The target is a plasmid stabilization protein from Roseateles.

Target sequence: MKVCLHVEAQSDLLSIRKYIAARNQRRASSFVRELLDKIEGLAQMGDSFPVIARYARSGLRRRIHGNYQIIYRVFEEENTVDVLYVLHTSRDNVAFLAAWE

Starting nanobody (VHH), numbered sequentially along the chain: EVQLVESGGGLVQPGGSLRLSCAASGFTFSFYYMSWVRQAPGKGLEWIGRIGLSGRTDYNPSLKSLVTISRDNSKNTLYLQMNSLRAEDTATYYCARENHYRGQTEYIWGQGTTVTVSS

Folding the sequences together gives this model.
Amino acid sequence: MKVCLHVEAQSDLLSIRKYIAARNQRRASSFVRELLDKIEGLAQMGDSFPVIARYARSGLRRRIHGNYQIIYRVFEEENTVDVLYVLHTSRDNVAFLAAWE
Amino acid sequence: EVQLVESGGGLVQPGGSLRLSCAASGFTFSFYYMSWVRQAPGKGLEWIGRIGLSGRTDYNPSLKSLVTISRDNSKNTLYLQMNSLRAEDTATYYCARENHYRGQTEYIWGQGTTVTVSS
Repeated sequence: MKVCLHVEAQSDLLSIRKYIAARNQRRASSFVRELLDKIEGLAQMGDSFPVIARYARSGLRRRIHGNYQIIYRVFEEENTVDVLYVLHTSRDNVAFLAAWE
Repeated sequence: EVQLVESGGGLVQPGGSLRLSCAASGFTFSFYYMSWVRQAPGKGLEWIGRIGLSGRTDYNPSLKSLVTISRDNSKNTLYLQMNSLRAEDTATYYCARENHYRGQTEYIWGQGTTVTVSS
């Protein structure tokens, strides 16, 4: 199973790096590396993390790392894990996720 | 513009070793699976292997003992180390960026670098 980083998730990762780098550039790089490791790990353990109840019809799941949540879903028939967003954990009910209800 | 430029090809003797490089630009290198593929003269494409976002590798079983794929995300560079080369390893070697979408894999290819294994 392979991971696809959607363009929104890629943008999220770049924004997270930029935000952390304003305070600590070494930590920005190491933290994004940690997120990418957790993201790639979903190829082996995509069904190990909870379905988000509000978005269960779309099959959205989340994996927490630090203060961030990796929002993804598994397409078993297509042998892919789609990573859609990487959001700060305080953003667990944002308007743009309504499209996934 | 996405660009992949392979280098390090050339003439090598049987039993020798060679490391190929692929310089990537125009995209965030660390966000993509990268792969190596080769094409021997008059033959079809043969997949060598891939490397993931965190450095996990997957190899063609027939080549696994002969090759090592690595990446340096700080240099935007993909590598292919080949050992114990034989005449049958003569080919054009391509690096590729994998774009996975809904169970489909699309590739963006480099121009290739030619390896000739000959006395």

All structures and effects on binding described here are computed predictions, and none has been measured.

Round 1 makes Tyr33Leu in the binder's CDR1. The tyrosine lies against target Lys2 and Val3 and hydrogen-bonds to the Val3 backbone. The variant is predicted to bind far worse than the starting design, and it cannot be placed reliably on the target. Leucine has neither the ring nor the hydroxyl, so hydrophobic character alone is probably not enough here.

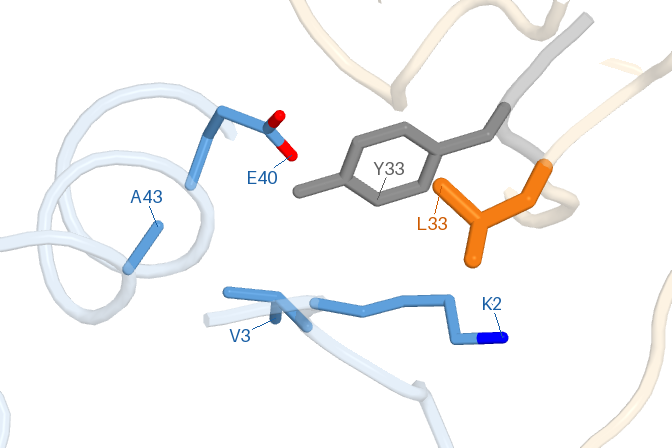
Tyr33Leu near target Lys2, Val3 and Glu40, with the old side chain gray, the new one orange and target residues blue. Here and below, any dashes link polar atoms that lie close in one sampled model; the text follows the consensus of the predictions, so the two can differ.

Round 2 tries Phe31Val, also in CDR1. The phenylalanine sits among target Leu5, Gln10, Leu13, Leu14 and Leu36, a largely hydrophobic patch where helices meet a strand. Predicted affinity is much lower, and no dependable complex emerges. Valine is likely too short to fill the space between these leucines.

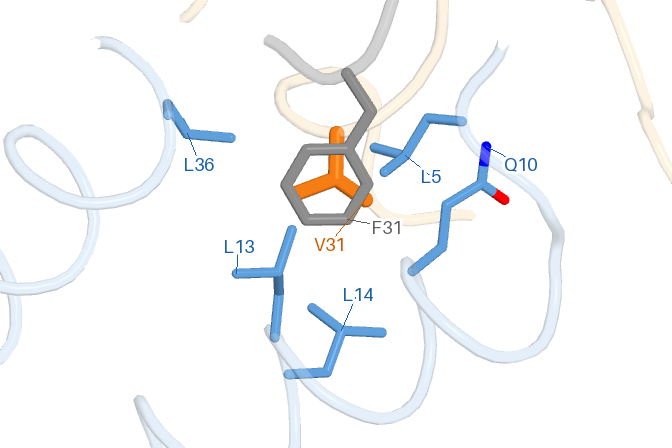
Phe31Val with target Leu5, Gln10, Leu13, Leu14 and Leu36.

Round 3 introduces Tyr32Arg, replacing a CDR1 tyrosine that hydrogen-bonds to Gln10 on a target helix. This is expected to reduce affinity sharply. The binding geometry becomes uncertain, so no new contacts can be assigned. Arginine can also donate hydrogen bonds, which suggests that the trouble is the lost ring or the added charge.

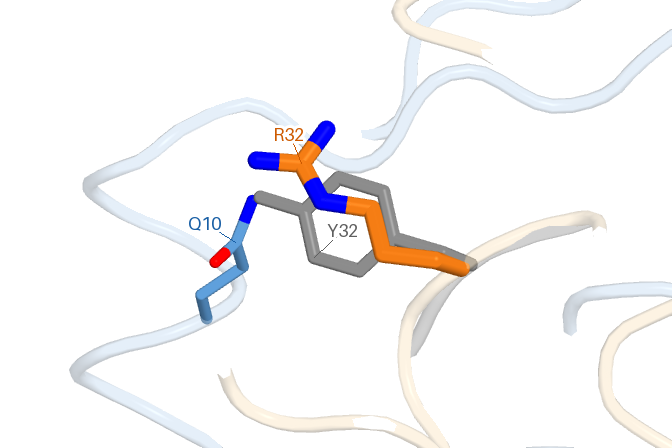
Tyr32Arg beside target Gln10.

Round 4 combines Ser54Asp/His100Phe/Gly103Ile. In CDR2, Ser54 touches target Asp37 and hydrogen-bonds to target Glu40 through both side chain and backbone. In CDR3, His100 rests on target Lys2, and Gly103 makes a main-chain hydrogen bond with the backbone of target Glu78. The combination is predicted to bind far more weakly, with no well-defined placement. An aspartate next to two acidic target residues may be repelled, and isoleucine may restrict the loop, but the three effects cannot be separated.

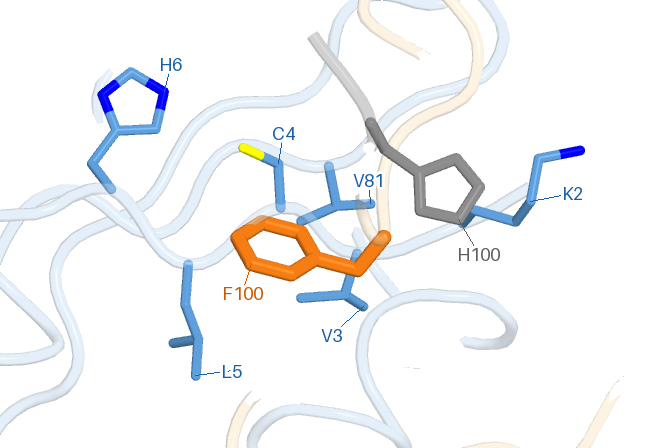
His100Phe, with the variant laid onto the earlier design's pose, near target Lys2, Val3, Cys4 and Leu5.

Round 5 tests Phe31Tyr, adding a hydroxyl to the binder ring that sits among target Leu5, Leu13, Leu14 and Leu36. The mutation is predicted to impair binding severely and leaves no trustworthy pose. The hydroxyl may crowd the patch or be buried without a partner. Together with the valine result, this suggests a site sensitive to both size and polarity.

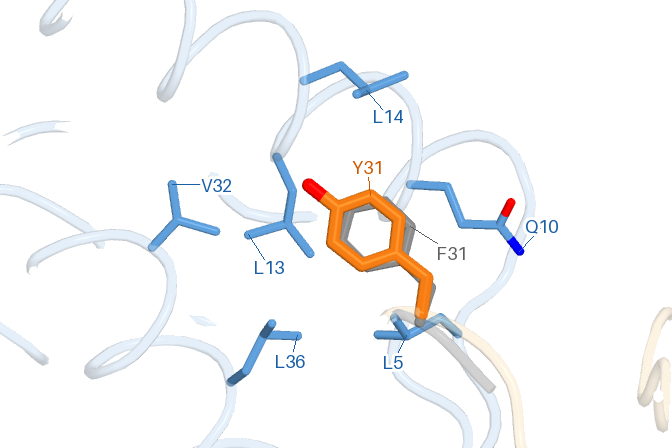
Phe31Tyr among target Leu5, Gln10, Leu13, Leu14, Val32 and Leu36.

Round 6 makes Tyr33Trp, at the binder residue that contacts target Lys2 and bonds to the Val3 backbone. Predicted affinity is far lower, and the arrangement of the complex is again unclear. Tryptophan is aromatic, but it is bulkier and its hydrogen-bond donor points elsewhere. Since leucine also fares poorly, the position seems to need tyrosine's shape and hydroxyl.

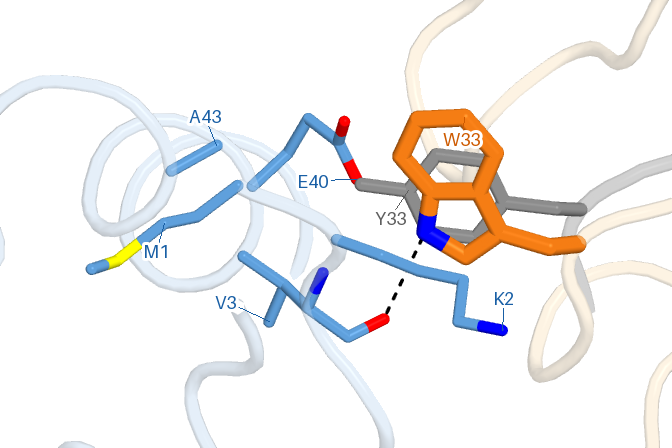
Tyr33Trp with target Met1, Lys2, Val3, Glu40 and Ala43.

Round 7 tries Arg102Lys in CDR3, where the arginine leans on target Glu78. Predicted affinity is essentially unchanged, and the starting design remains the best design so far. The lysine only grazes Glu78, so either this contact contributes little or the retained positive charge is sufficient.

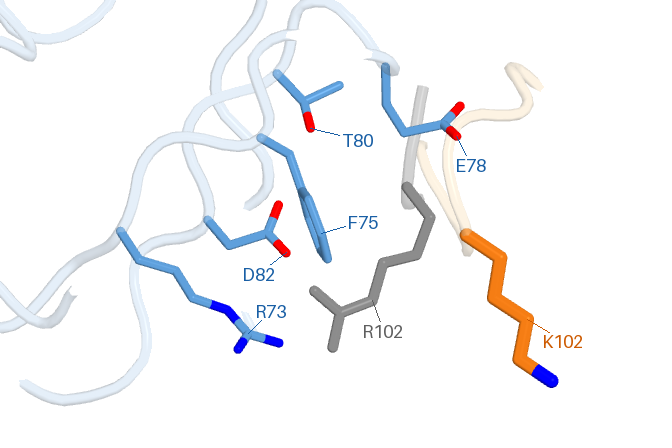
Arg102Lys near target Phe75, Glu78, Thr80 and Asp82.

Round 8 introduces His100Asn, changing the CDR3 histidine that rests on target Lys2. The variant is predicted to bind more tightly and becomes the best design so far. Asn100 lies against target Cys4, and binder Glu98 gains a salt bridge with Lys2. The smaller side chain may give that lysine room to reach an acidic partner.

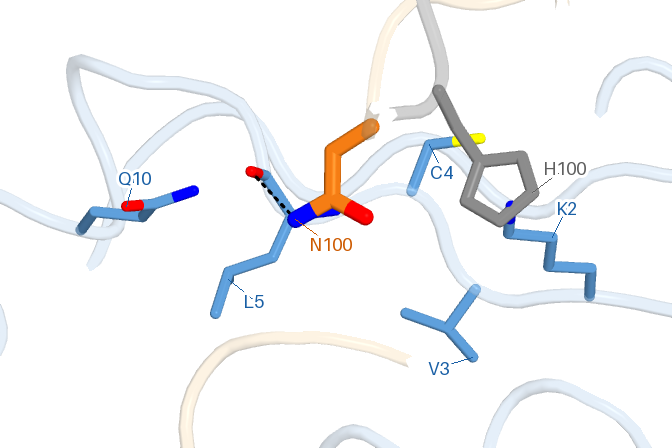
His100Asn, with the old binder laid onto the new pose, near target Lys2, Val3, Cys4 and Leu5.

Round 9 adds Ser54Ala. The binder's serine contacts target Asp37 and Glu40, bonding to the latter through its hydroxyl and its backbone. The mutation is expected to enhance affinity and is carried forward. Alanine gives up the hydroxyl bond but keeps the other contacts, and the backbone of binder Arg56 gains a hydrogen bond to Glu40. The methyl group may favor a loop shape that holds this glutamate through the main chain.

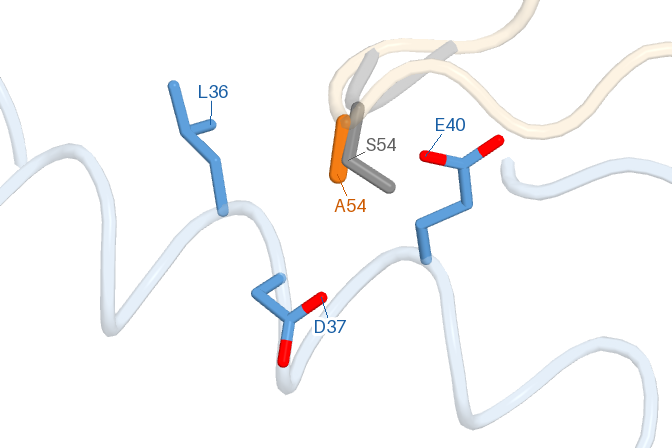
Ser54Ala beside target Leu36, Asp37 and Glu40.

Round 10 combines Tyr32Thr/Leu53Tyr/Asn100Met. In the best design so far, Tyr32 just brushes target Gln10, the backbone of CDR2 Leu53 bonds to target Glu40, and Asn100 touches target Leu5 and hydrogen-bonds to its backbone. The variant is predicted to bind much worse and is dropped.

Thr32 makes no consistent contact. Tyr53 keeps the Glu40 bond, adds one to the target's Val3 backbone and lies against Leu5, Leu36, Ile39 and Glu40. Met100 touches target Lys2 and Cys4 but lacks the bonds to Leu5. Elsewhere, binder Tyr33 loses its packing against Val3, and binder Arg56 loses hydrogen bonds to target Glu40 and Gln44. Removing the ring at 32 or the strand bonds at 100 could outweigh the new packing, though neither is tested alone.

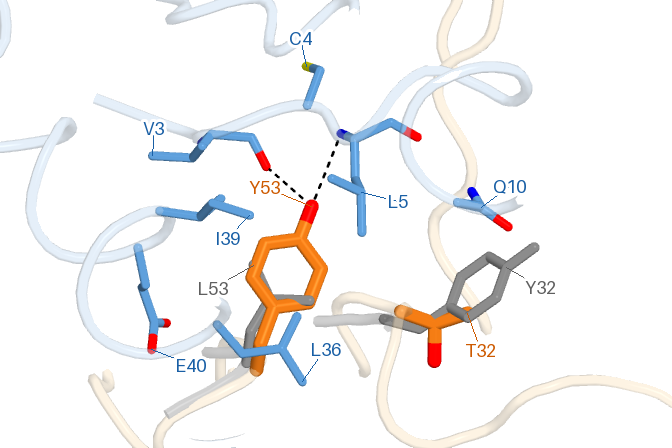
Leu53Tyr and Tyr32Thr with target Val3, Leu5, Gln10, Leu36, Ile39 and Glu40.

Round 11 tests Ser30Glu/Gly52Ala/Leu53Tyr. Ser30 in CDR1 and Gly52 in CDR2 make only marginal contact with target Leu36 and Glu40, respectively, while binder Leu53 bonds to Glu40 through its backbone. Predicted affinity is higher, and all three mutations are kept.

Glu30 forms a salt bridge with target Arg17 and rests on Leu36, and Ala52 meets Glu40. Tyr53 retains the Glu40 bond, hydrogen-bonds to the backbone of target Val3 and Leu5, and fits against these residues, Leu36 and Ile39. Binder Tyr33 and Ala54 lose packing against Val3 and Glu40, respectively, and binder Arg56 loses its bond to target Gln44. The charge pair and the fuller packing plausibly outweigh those losses, but no single mutation can take the credit. Because Tyr53 is accommodated here, its companions are the likelier problem in round 10.

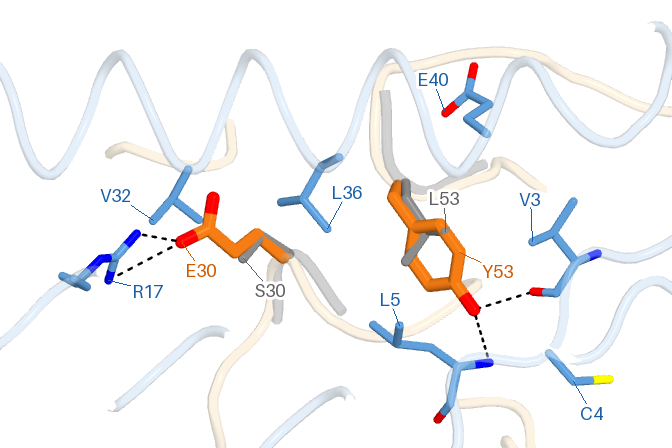
Leu53Tyr and Ser30Glu with target Val3, Leu5, Arg17, Leu36 and Glu40.

Round 12 makes Tyr32Phe, removing the hydroxyl from a binder residue that now only skims target Gln10. The variant is predicted to bind about as well, and tyrosine stays. Phenylalanine makes the same faint contact, so the hydroxyl appears dispensable. Given the arginine and threonine variants, the ring may matter more, perhaps by supporting the binder's own loops.

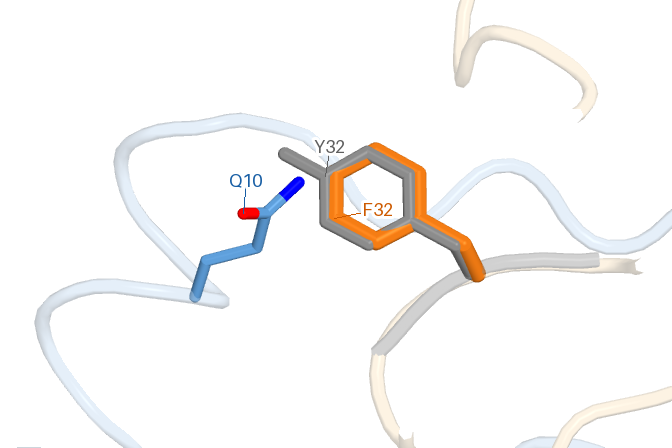
Tyr32Phe beside target Gln10.

Round 13 tries Arg50Tyr in CDR2, where the arginine holds a positive charge close to that of target Lys2. This is predicted to improve binding, giving a new best design so far. Tyr50 lies against Lys2, although binder Asn99 loses a backbone hydrogen bond to that lysine and binder Arg102 loses a salt bridge with target Asp82. The likely benefit is that a neutral packing surface replaces a repulsive charge.

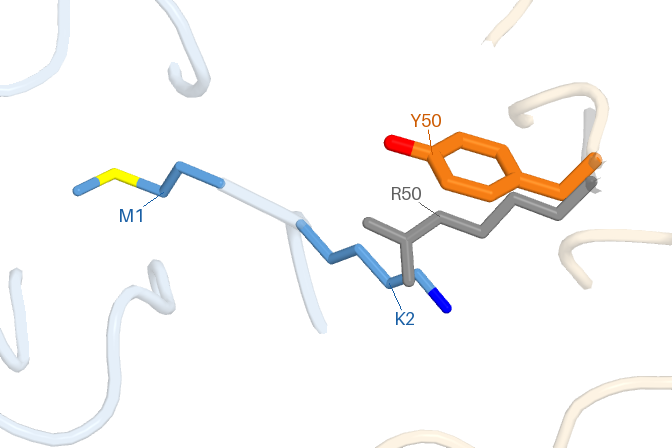
Arg50Tyr next to target Met1 and Lys2.

Round 14 combines Ala52Val/Ala54Thr/Tyr101Trp. Both binder alanines contact target Glu40, and Ala54 also bonds to it through the backbone and touches Asp37. Tyr101 in CDR3 scarcely reaches target Cys4. The variant is predicted to bind more weakly and is not kept.

Val52 still meets Glu40, but Thr54 shifts to target Leu36 and loses the Glu40 bond. Trp101 spreads over target Cys4, His6, Asp82 and Leu84. Binder Tyr32 and Tyr33 gain hydrogen bonds to target Gln10 and Glu40, respectively. However, binder Glu30 leaves Leu36, and Tyr53 loses its packing against target Val3 and its bond to Leu5. The branched side chains may displace CDR2, at a cost that the added contacts do not repay.

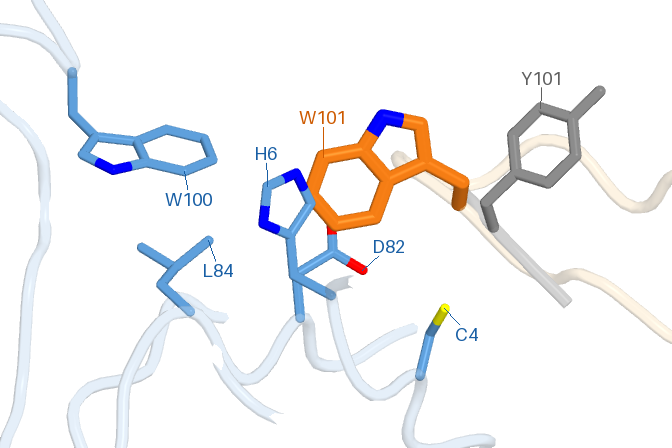
Tyr101Trp with target Cys4, His6, Asp82, Leu84 and Trp100.

Round 15 introduces Phe31Asn/Tyr32Thr/Gly103His. Binder Phe31 fills the target's leucine patch, while Tyr32 lightly touches target Gln10 and Gly103 grazes target Glu78 and Thr80. The set is expected to reduce affinity greatly. Within the patch Asn31 reaches only Leu5, and Thr32 has no stable partner. His103 contacts target Phe75, Glu78 and Thr80 and bonds to Asp82, and binder Tyr101 picks up target Val7. Emptying the hydrophobic patch is a likely cause, in line with rounds 2 and 5, though the other mutations may contribute.

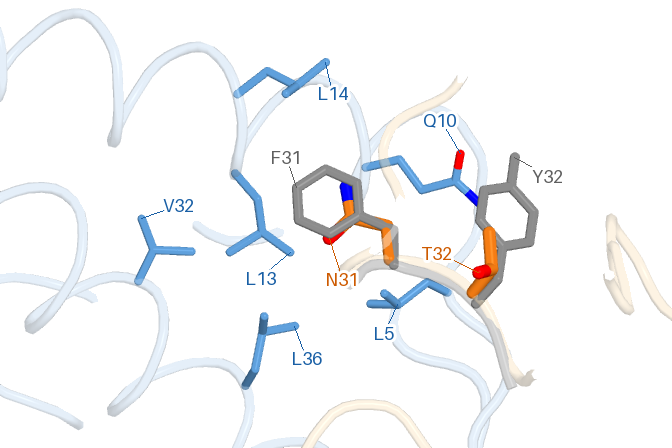
Phe31Asn and Tyr32Thr with target Leu5, Gln10, Leu13, Leu14 and Leu36.

Round 16 repeats Tyr32Phe, now in the binder carrying Tyr50, where Tyr32 still has only slight contact with target Gln10. Predicted affinity stays about level, and the mutation is not adopted. Phe32 brushes Gln10 in the same way, while binder Phe31 loses contact with target Leu5 at no evident cost. The hydroxyl again seems to add little.

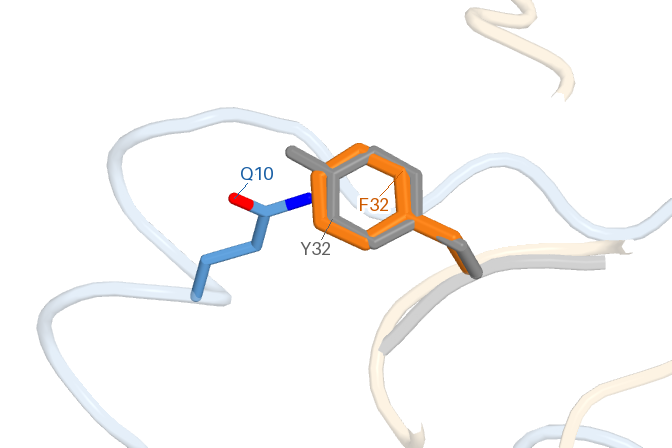
Tyr32Phe with target Gln10.

The best design overall comes from round 13 and carries Ser30Glu/Arg50Tyr/Gly52Ala/Leu53Tyr/Ser54Ala/His100Asn. It is predicted to bind far better than the starting nanobody, and its interface is modelled with confidence.

Final sequence: EVQLVESGGGLVQPGGSLRLSCAASGFTFEFYYMSWVRQAPGKGLEWIGYIAYAGRTDYNPSLKSLVTISRDNSKNTLYLQMNSLRAEDTATYYCARENNYRGQTEYIWGQGTTVTVSS

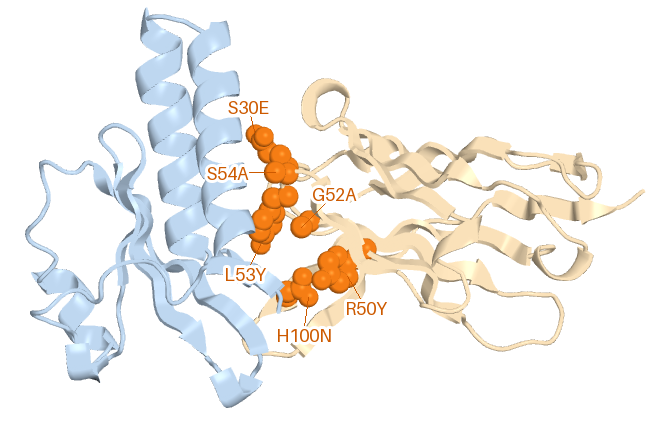
The whole final complex, with the target pale blue, the binder pale orange and the side chains that differ from the start as orange spheres.

The predictions favor a binder that sets aromatic side chains against the target's first strand and the neighboring helices. Binder position 31 prefers phenylalanine for the leucine patch, and position 33 prefers tyrosine for the target's Val3 backbone. Tyrosine at 53 spans strand and helix, and is favored as part of a set with Ala52 and with Glu30, which pairs with target Arg17. Position 32 accepts either tyrosine or phenylalanine.

Around target Lys2, predicted affinity benefits from a neutral tyrosine at binder position 50 and from asparagine at 100, with binder Glu98 supplying the opposite charge. Around target Glu40, the favored CDR2 has alanines at 52 and 54 and hydrogen-bonds through its backbone from 53 to 56. The predictions argue against a smaller or more polar residue at 31, leucine or tryptophan at 33, and arginine at 32 or 50. Threonine at 32, branched residues at 52 and 54, and aspartate at 54 also look unfavorable, although that evidence comes only from combined mutations.